# Reading a minibinder interface on a Pseudomonas DUF1566 protein

A tryptophan in a surface loop, directly after a lysine, is the landmark of this site on a DUF1566 domain-containing protein from Pseudomonas. Nearby lie a helical face, a strand available for backbone pairing and an arginine-bearing loop.

Target sequence, possibly one domain of the protein: EETQDTSLAQVDGIPAIGAEWPGQGGIYAGLMRGRDGRPDYHLIVASAESDGELQWGGYGSKSSATSKWDGLANTKALVEEGGHPAAEFVASVTISGHNDFYLPAQAELMLTWANVPDVFAEGWHWSSTQYSADDAFGTTFGGGYTFSTGKGSDLRVRPVRRLIR

Starting minibinder, 74 residues: MESIREQLNKLISGESDDFIELPLKDSKGRDIIVRIYLLDTGGLFLVEVENEDGRIISYVMDKEEAIEFVKERQ

Predicted starting complex, target first:
Amino acid sequence: EETQDTSLAQVDGIPAIGAEWPGQGGIYAGLMRGRDGRPDYHLIVASAESDGELQWGGYGSKSSATSKWDGLANTKALVEEGGHPAAEFVASVTISGHNDFYLPAQAELMLTWANVPDVFAEGWHWSSTQYSADDAFGTTFGGGYTFSTGKGSDLRVRPVRRLIR
Amino acid sequence: MESIREQLNKLISGESDDFIELPLKDSKGRDIIVRIYLLDTGGLFLVEVENEDGRIISYVMDKEEAIEFVKERQ
């Protein structure tokens, strides 16, 4: 039997969007286009049972977590800066043996909503994308759009991870 | 200047990997900036609207919806 690497998933192929991806920690949400010379990647969204409800943190201070696209980089920056409970929570989870979960960037959260809206719980969800020293971007349930809100607000936090084939 | 359809097609094909930025007007004639990014290769777009006071609202829409969105705000 191969190790827990991606060869077993490649043998089984890519599941349909909306289906559980066995061993990968959640529901398949679709293929994100890579940017800045990076490869495309499959986005996997954890179940609502894995959600936290936490503040973005750092109200009044600018963060380098400004990418609309790269939630992994944003989450890493927020964790390294400290004082960002939402990002710190998702970086600490282990699901199905994976510990590479992160807080999705604005675009990653929007793709998840567009492709698999049923995986969202009701309420607002944080993205990892900063808008200003005071605000970060979140997404509303049912509306399918994002807007900024105060970093001190407790919103739902949904872990995601990426898989590159 | 290329048509919005041509610009969106270039994002889909990979001929452009940047975004489209359009200075437009809202229904009351106020200045807005609309930025359109390819979200996935299937033709979903992230459409970002920044109003005069710097507030940003974003939407997901397909190509035809994005074209209509722009046309309504010219």
């Amino acid at each position: 039997e191969e190790t827990q690497d991606t060869s077993l998933a490649q043998v089984d192929g890519i599941p349909a969007i909306g289906a559980e991806w066995p061993g990968q920690g959640g529901i398949y949400a679709g293929l994100m286009r890579g940017r800045d010379g990076r490869p495309d990647y499959h986005l996997i969204v954890a179940s609502a049972e894995s959600d936290g409800e936490l503040q973005w943190g750092g109200y009044g201070s600018k963060s380098s977590a400004t990418s609309k696209w790269d939630g992994l980089a944003n989450t890493k920056a927020l964790v390294e800066e400290g004082g960002h409970p939402a990002a710190e929570f998702v970086a600490s989870v282990t699901i199905s043996g994976h510990n590479d979960f992160y807080l999705p960037a604005q675009a990653e959260l929007m793709l998840t909503w567009a492709n698999v809206p049923d995986v969202f719980a009701e309420g607002w969800h944080w993205s990892s994308t900063q808008y200003s020293a005071d605000d970060a971007f979140g997404t509303t349930f049912g509306g399918g759009y994002t807007f900024s809100t105060g970093k001190g607000s407790d919103l739902r936090v949904r872990p995601v991870r990426r898989l590159i084939r | 200047m290329e048509s919005i359809r041509e610009q969106l097609n270039k994002l889909i094909s990979g001929e452009s990997d940047d975004f489209i930025e359009l200075p437009l007007k809202d229904s009351k004639g106020r200045d807005i900036i609309v930025r359109i990014y390819l979200l996935d290769t299937g033709g979903l777009f992230l459409v970002e609207v920044e109003n005069e006071d710097g507030r940003i609202i974003s939407y997901v829409m397909d190509k035809e919806e994005a074209i209509e969105f722009v046309k309504e705000r010219q």

All structures and outcomes here were computed, so they are predictions that no experiment has checked. Each candidate carried mutations in the binder and was compared with the baseline, the best design up to that point.

## The strand pairing and the flanking loops

The first candidate was S58A. In the binder's fourth strand, S58 hydrogen-bonded to target Q106 and paired backbone to backbone with target T146. The model suggested that S58A may make the binder less potent, and the starting design stayed as the baseline. The variant could not be placed reliably on the target. Alanine lacks serine's hydroxyl, which may have helped position the strand.

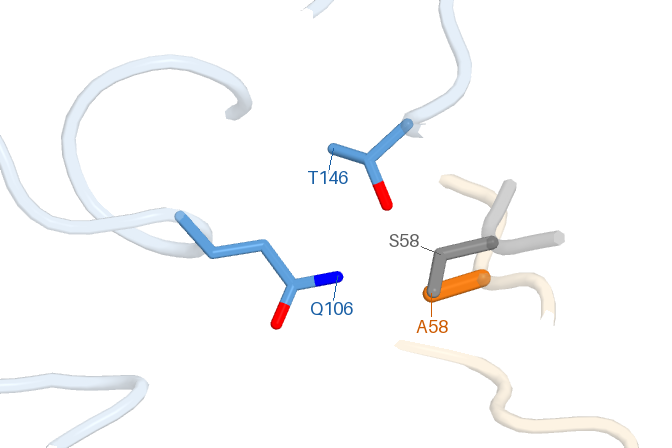
S58A beside target Q106 and T146, with the old side chain gray, the new one orange and target residues blue. Only one of the repeated predictions is pictured each time, with dashes for its possible hydrogen bonds; a bond that most other predictions lack is treated as absent in the text.

L11Q changed a leucine in the binder's first helix that only grazed target R33. The mutation seemed to hurt predicted binding and was dropped. No dependable complex emerged. So faint a contact explains little, and the leucine may instead have supported the binder's own fold.

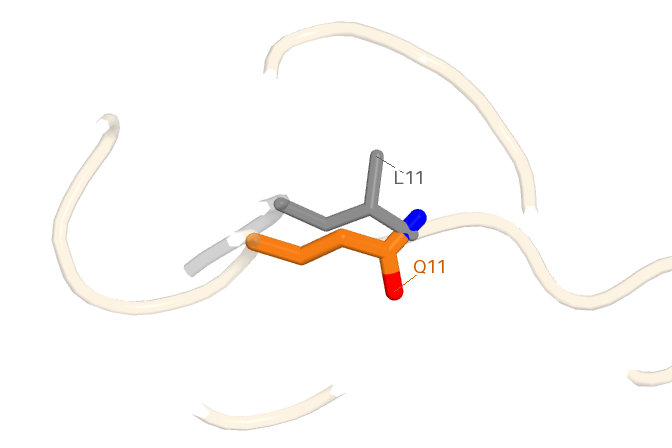
L11Q, with no target residue close enough to be drawn.

D17N+Y37A altered a loop aspartate that brushed target R35 and a second-strand tyrosine that lay against target K68 and W69. Binding probably deteriorated, according to the model, and the baseline stood. The binder's position became uncertain. Losing either a negative charge near arginine or a ring beside tryptophan could have been responsible.

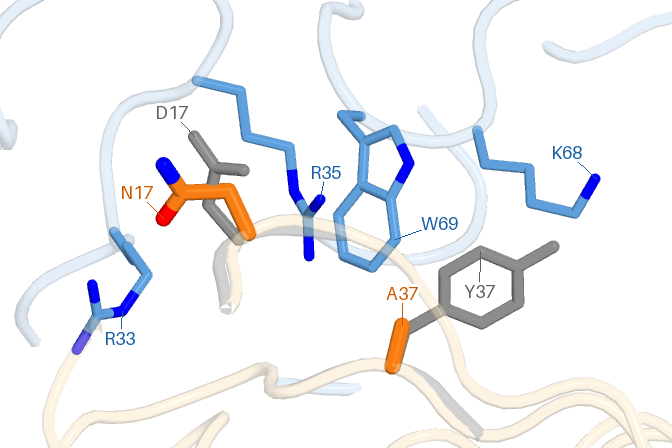
D17N+Y37A laid onto the earlier design's pose, with target R33, R35, K68 and W69.

## The fourth strand and the helical face

Y59L replaced a fourth-strand tyrosine that rested on target Y145. Its predicted effect on binding was about neutral, and it was not adopted. Leucine made only glancing contact with target M110 and Y145, which suggested that the packing between the tyrosines contributed little.

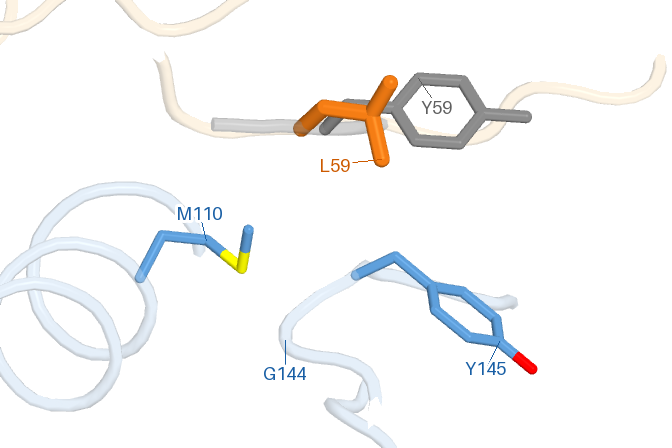
Y59L near target M110, G144 and Y145.

Next door, V60Y changed a valine that sat against M110 and A114 on the target's helix. In the prediction, it appeared to leave the binder less potent, so valine stayed. The model found no convincing arrangement of the pair. A tyrosine ring was plausibly too large for this spot.

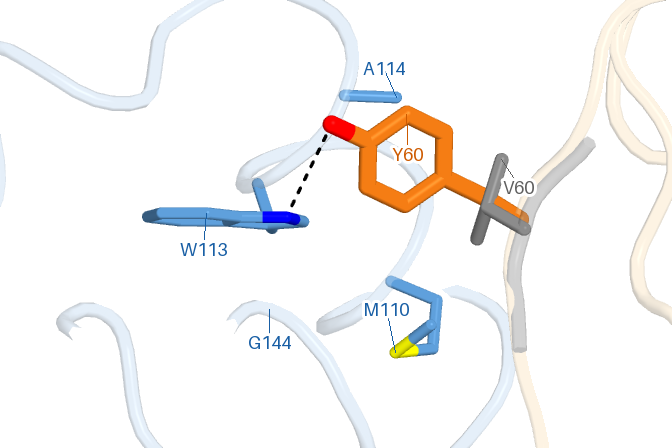
V60Y beside target M110, W113, A114 and G144.

L46F changed a third-strand leucine whose partner was target M110. This mutation seemed to help predicted binding greatly, and it became the baseline. Phenylalanine kept M110 and also reached target K68, W69, Q106 and A107, while binder D18 gained a salt bridge to target R33. The broad ring probably filled space between the tryptophan loop and the helix that leucine had left open.

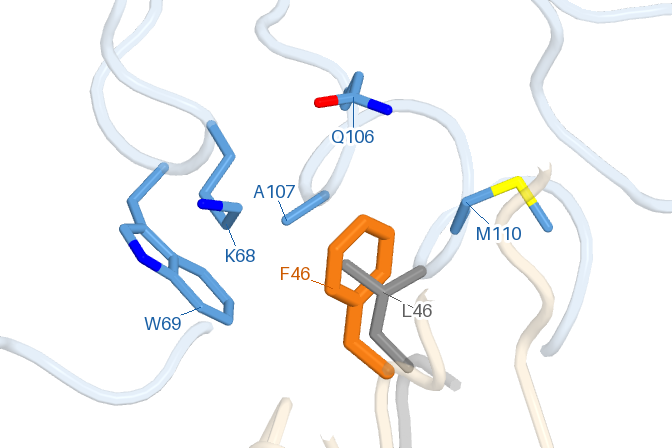
L46F among target K68, W69, Q106, A107 and M110.

## Around the target's aromatic residues

Y37Q+R55A replaced the tyrosine on target K68 and W69, along with a fourth-strand arginine that lay on target F147. Modelled binding deteriorated sharply, and the L46F baseline remained. Q37 touched W69 but no longer K68, and A55 only skimmed target Y131. The binder also lost the D18 salt bridge and the contact of F46 with target K68. Both mutations reduced the surface available for packing on target rings, so either may have been costly.

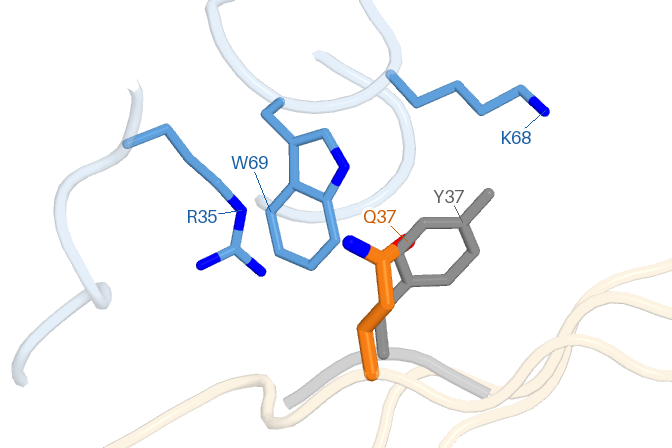
The Y37Q mutation with target R35, K68 and W69.

E15N+I20V+I56E combined mutations at loop residue E15 and first-strand I20, neither in steady contact with the target, with one at I56, which leaned on target Y131 and F137. The computed effect was favorable for binding, and all three entered the baseline.

E56 still packed on those rings, N15 grazed target R33, and V20 remained out of contact. Binder G14 gained a backbone hydrogen bond to R33, while binder S16 packed on R33 and bonded to the backbone of target G34. The D18 salt bridge and the contact of F46 with target K68 disappeared. A better-seated binder loop may explain the gain, but no single mutation could be credited.

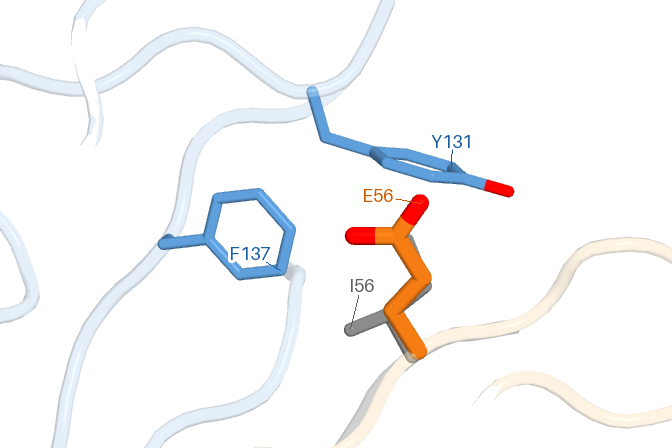
The I56E mutation against target Y131 and F137.

G43S+V60A changed a loop glycine with no steady target contact and the valine on target M110 and A114. The model indicated that the pair may make the binder more potent, and both were carried forward. S43 stayed clear of the target, and A60 touched only M110. The contacts did not explain the gain, though serine might have stiffened the loop or alanine eased the fit. In this new baseline, binder E56 formed a salt bridge with target K68.

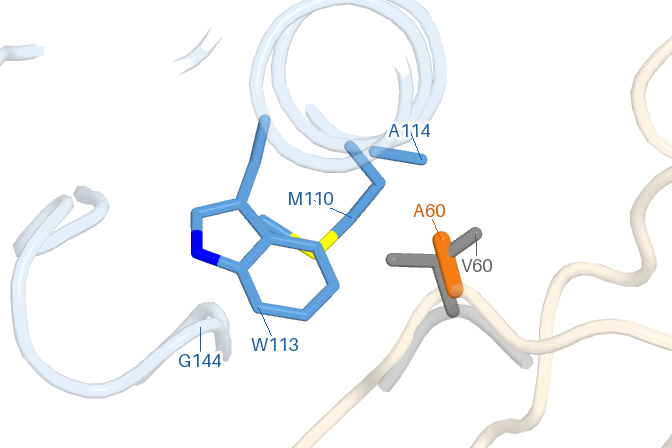
The V60A mutation near target M110, W113, A114 and G144.

L38Q+E56I altered a second-strand leucine lying on target R33 and the glutamate that paired with target K68 and packed on F137. The change seemed to do little to predicted binding and was not kept. Q38 hydrogen-bonded to R33 and, through its backbone, to target R35. I56 packed on target Y131 and F137 without the salt bridge, and binder E48 stopped packing on K68. Either both mutations were tolerated or their effects offset each other.

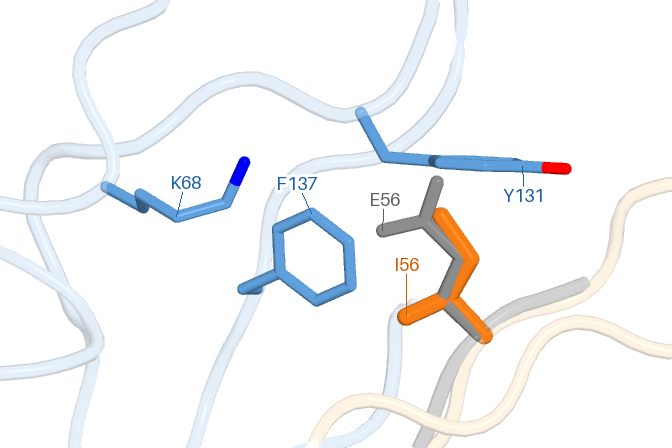
The E56I mutation with target K68, Y131 and F137.

N15L+Y37W+F46T changed the asparagine that brushed target R33, the tyrosine on target W69, and the phenylalanine spanning target W69, Q106, A107 and M110. Binding probably fell steeply in the model, and the baseline was retained. There was no trustworthy placement to inspect. Given the L46F result, loss of that ring was a natural suspect, although the other mutations could have contributed.

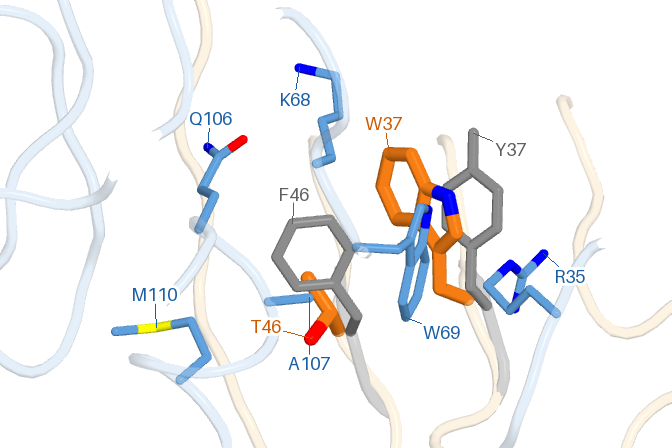
The Y37W and F46T mutations laid onto the earlier design's pose, with target R35, K68, W69, Q106, A107 and M110.

Y37L changed only the tyrosine resting on target W69. Its predicted effect was strongly unfavorable, so tyrosine stayed. The binder no longer settled into a credible position. Hydrophobicity alone was evidently insufficient, and tyrosine's flat ring or its hydroxyl probably mattered. This fitted the earlier losses with alanine, glutamine and tryptophan here, though each of those came with other mutations.

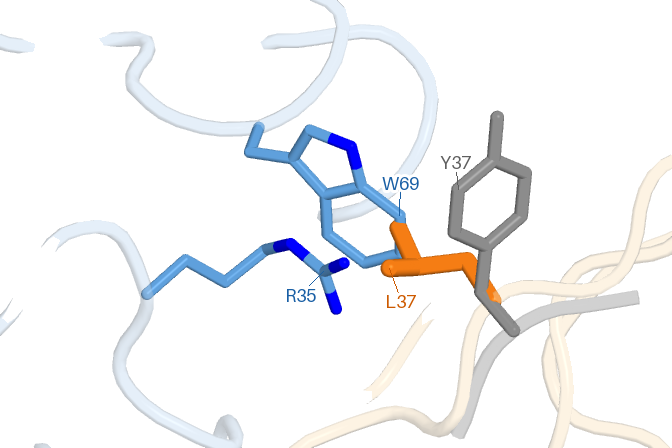
Y37L laid onto the earlier design's pose, beside target R35 and W69.

## The helical face and its neighbors

L44M replaced a binder loop leucine that packed against target A114. The prediction was that it may leave the binder far less potent, and it was discarded. The complex could not be modelled with confidence. Methionine is also hydrophobic, but it is longer, unbranched and more flexible, so the fit may have depended on leucine's shape.

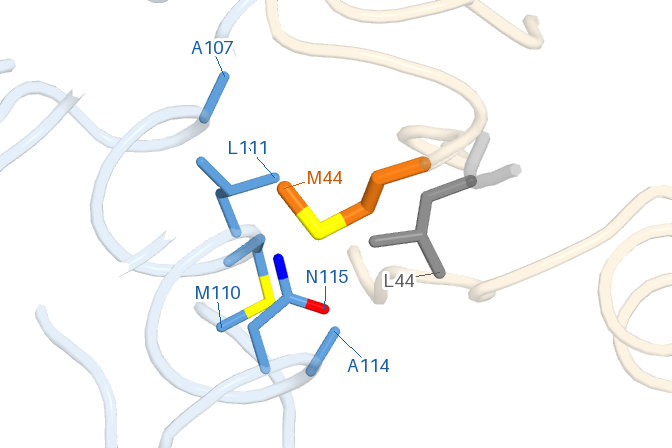
L44M laid onto the earlier design's pose, near target A107, M110, L111, A114 and N115.

L44D replaced the same leucine on target A114 with aspartate. This seemed to hurt predicted binding severely, and the baseline did not move. Again no reliable complex formed. A carboxylate is costly to bury against a nonpolar surface, but the methionine result suggested that losing leucine's shape was also part of the problem.

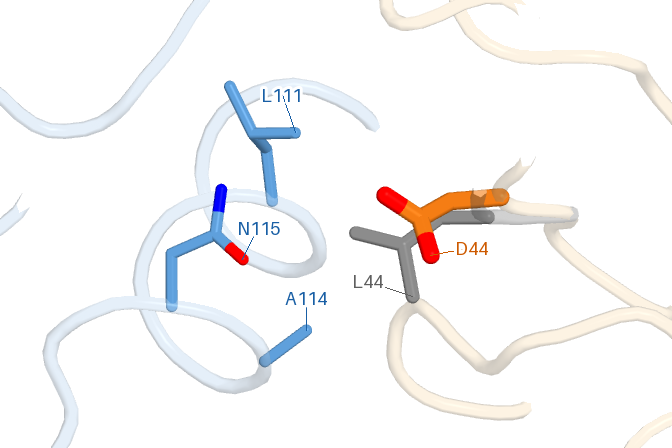
L44D laid onto the earlier design's pose, near target L111, A114 and N115.

E56I+A60V restored two starting residues, replacing the glutamate on target K68 and F137 and the alanine on target M110. Modelled binding probably deteriorated, so E56 and A60 remained.

I56 packed on target Y131 and F137, and V60 regained target A114. Binder L11 gained a backbone hydrogen bond to target R33, and S16 packed on target R35. However, binder S16 and D17 lost their bonds to the backbone of target G34 and D36, the E56 salt bridge vanished, and E48 stopped packing on K68. Since E56I had been tolerated alongside L38Q, the comparison hinted that alanine suited position 60 better, without isolating it.

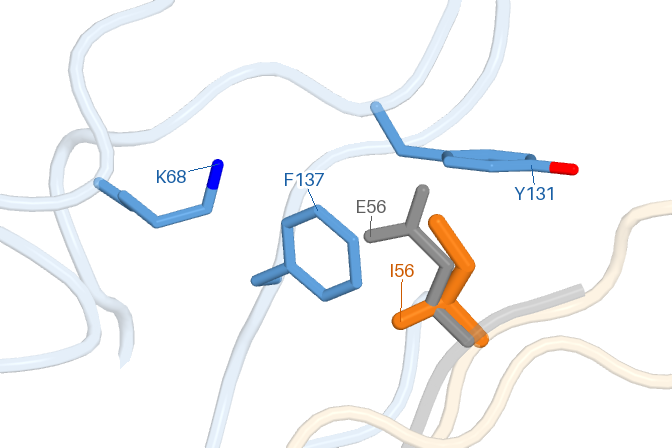
The E56I mutation beside target K68, Y131 and F137.

## The arginine loop and the paired strand

L38S+T41V+S58N changed the leucine on target R33, a loop threonine on target L31, and the serine whose backbone paired with target T146. The computed effect on binding was heavily unfavorable, and none was kept. All three new residues lacked steady target contacts. Binder D17 also lost its bond to target D36, and F46 left target M110. Such scattered losses suggested that the binder had shifted as a whole, with no single cause identifiable.

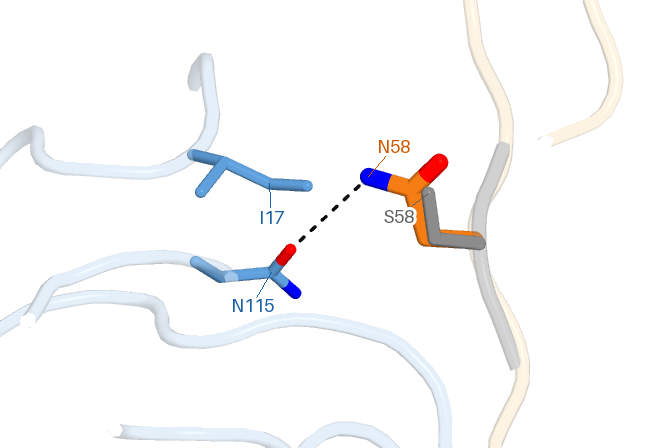
The S58N mutation with the old binder laid onto the new pose, showing target I17 and N115.

S16L+L39F altered two loop residues. S16 packed on target R33 and hydrogen-bonded with target G34 and R35. L39 nestled against target M32, A107, M110 and L111 and paired its backbone with R33. The model suggested that the pair may make the binder much less potent, and the baseline held.

L16 had no steady contact. F39 kept A107, M110 and L111 and reached target W69, but lost M32 and the backbone pairing. Binder G14 and D17 lost hydrogen bonds to target R33 and D36, and E48 lost its packing on target K68. Either the missing hydroxyl or the bulkier ring could have pried the binder from the arginine loop.

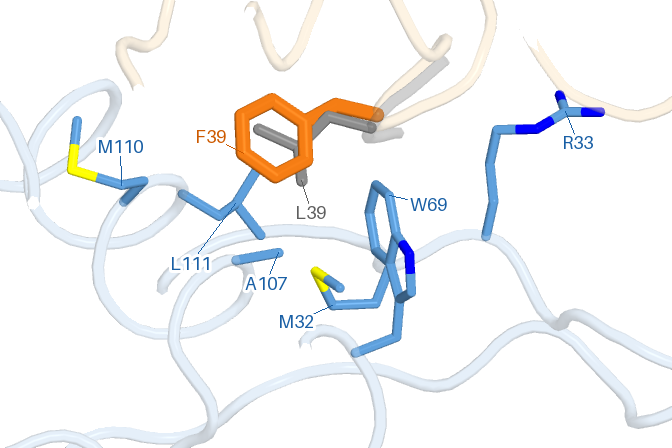
The L39F mutation among target M32, R33, W69, A107, M110 and L111.

S58A was then tried on the current baseline, where the serine's steady contact was its backbone pairing with target T146. The mutation seemed to hurt predicted binding badly, and serine was retained. A58 still hydrogen-bonded to T146 through its backbone, so the contacts did not explain the loss. Both S58A candidates nevertheless pointed to a role for the hydroxyl.

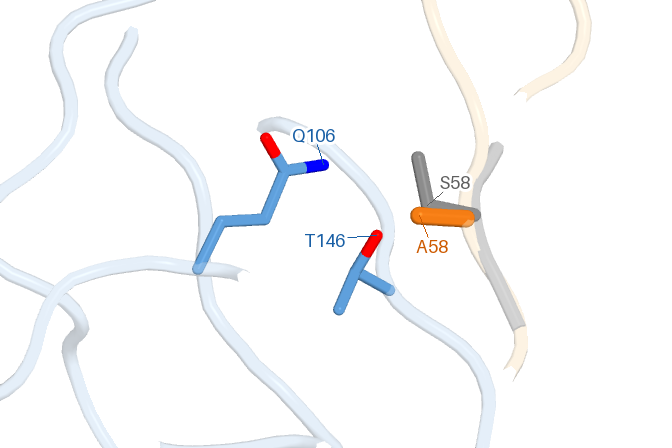
S58A in the later baseline, with target Q106 and T146.

## What the target wants from a binder

The best design carried E15N+I20V+G43S+L46F+I56E+V60A. It was predicted to bind far better than the start, with a confidently modelled interface.

Final sequence: MESIREQLNKLISGNSDDFVELPLKDSKGRDIIVRIYLLDTGSLFFVEVENEDGREISYAMDKEEAIEFVKERQ

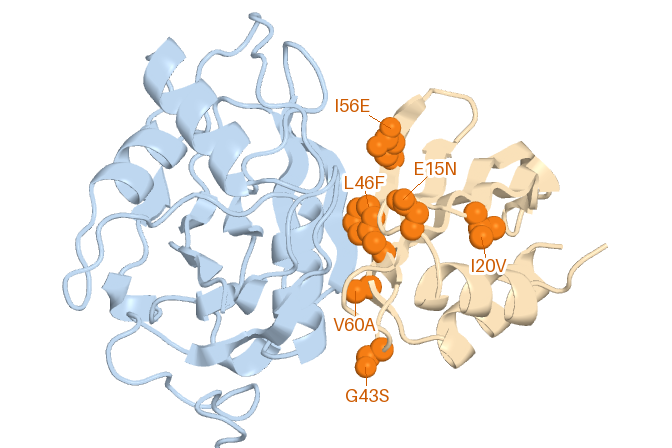
The whole final complex, with the target pale blue, the binder pale orange and side chains that differ from the start as orange spheres.

The predictions favored a phenylalanine at binder position 46, bridging target W69 and the helix at Q106, A107 and M110. They also favored tyrosine at 37 against W69, leucine at 44 against target A114, and serine at 58, where the binder's strand paired with target T146. Each of these preferences had support from a single mutation.

With less certainty, they favored a small residue at binder position 60, leucine at 39, and a polar loop around S16 and D17 that hydrogen-bonded to the target's R33–D36 stretch. Binder E48 and E56 complemented the charge of target K68, although the E56 salt bridge could be lost without predicted cost when L38Q was present. Position 59 tolerated leucine.

The model argued against a large ring at binder position 60, glutamine at 11, alanine at 58, and methionine or aspartate at 44. Even swapping one hydrophobic side chain for another could be costly at 37 and 44, so the predictions favored matching shape as well as chemistry.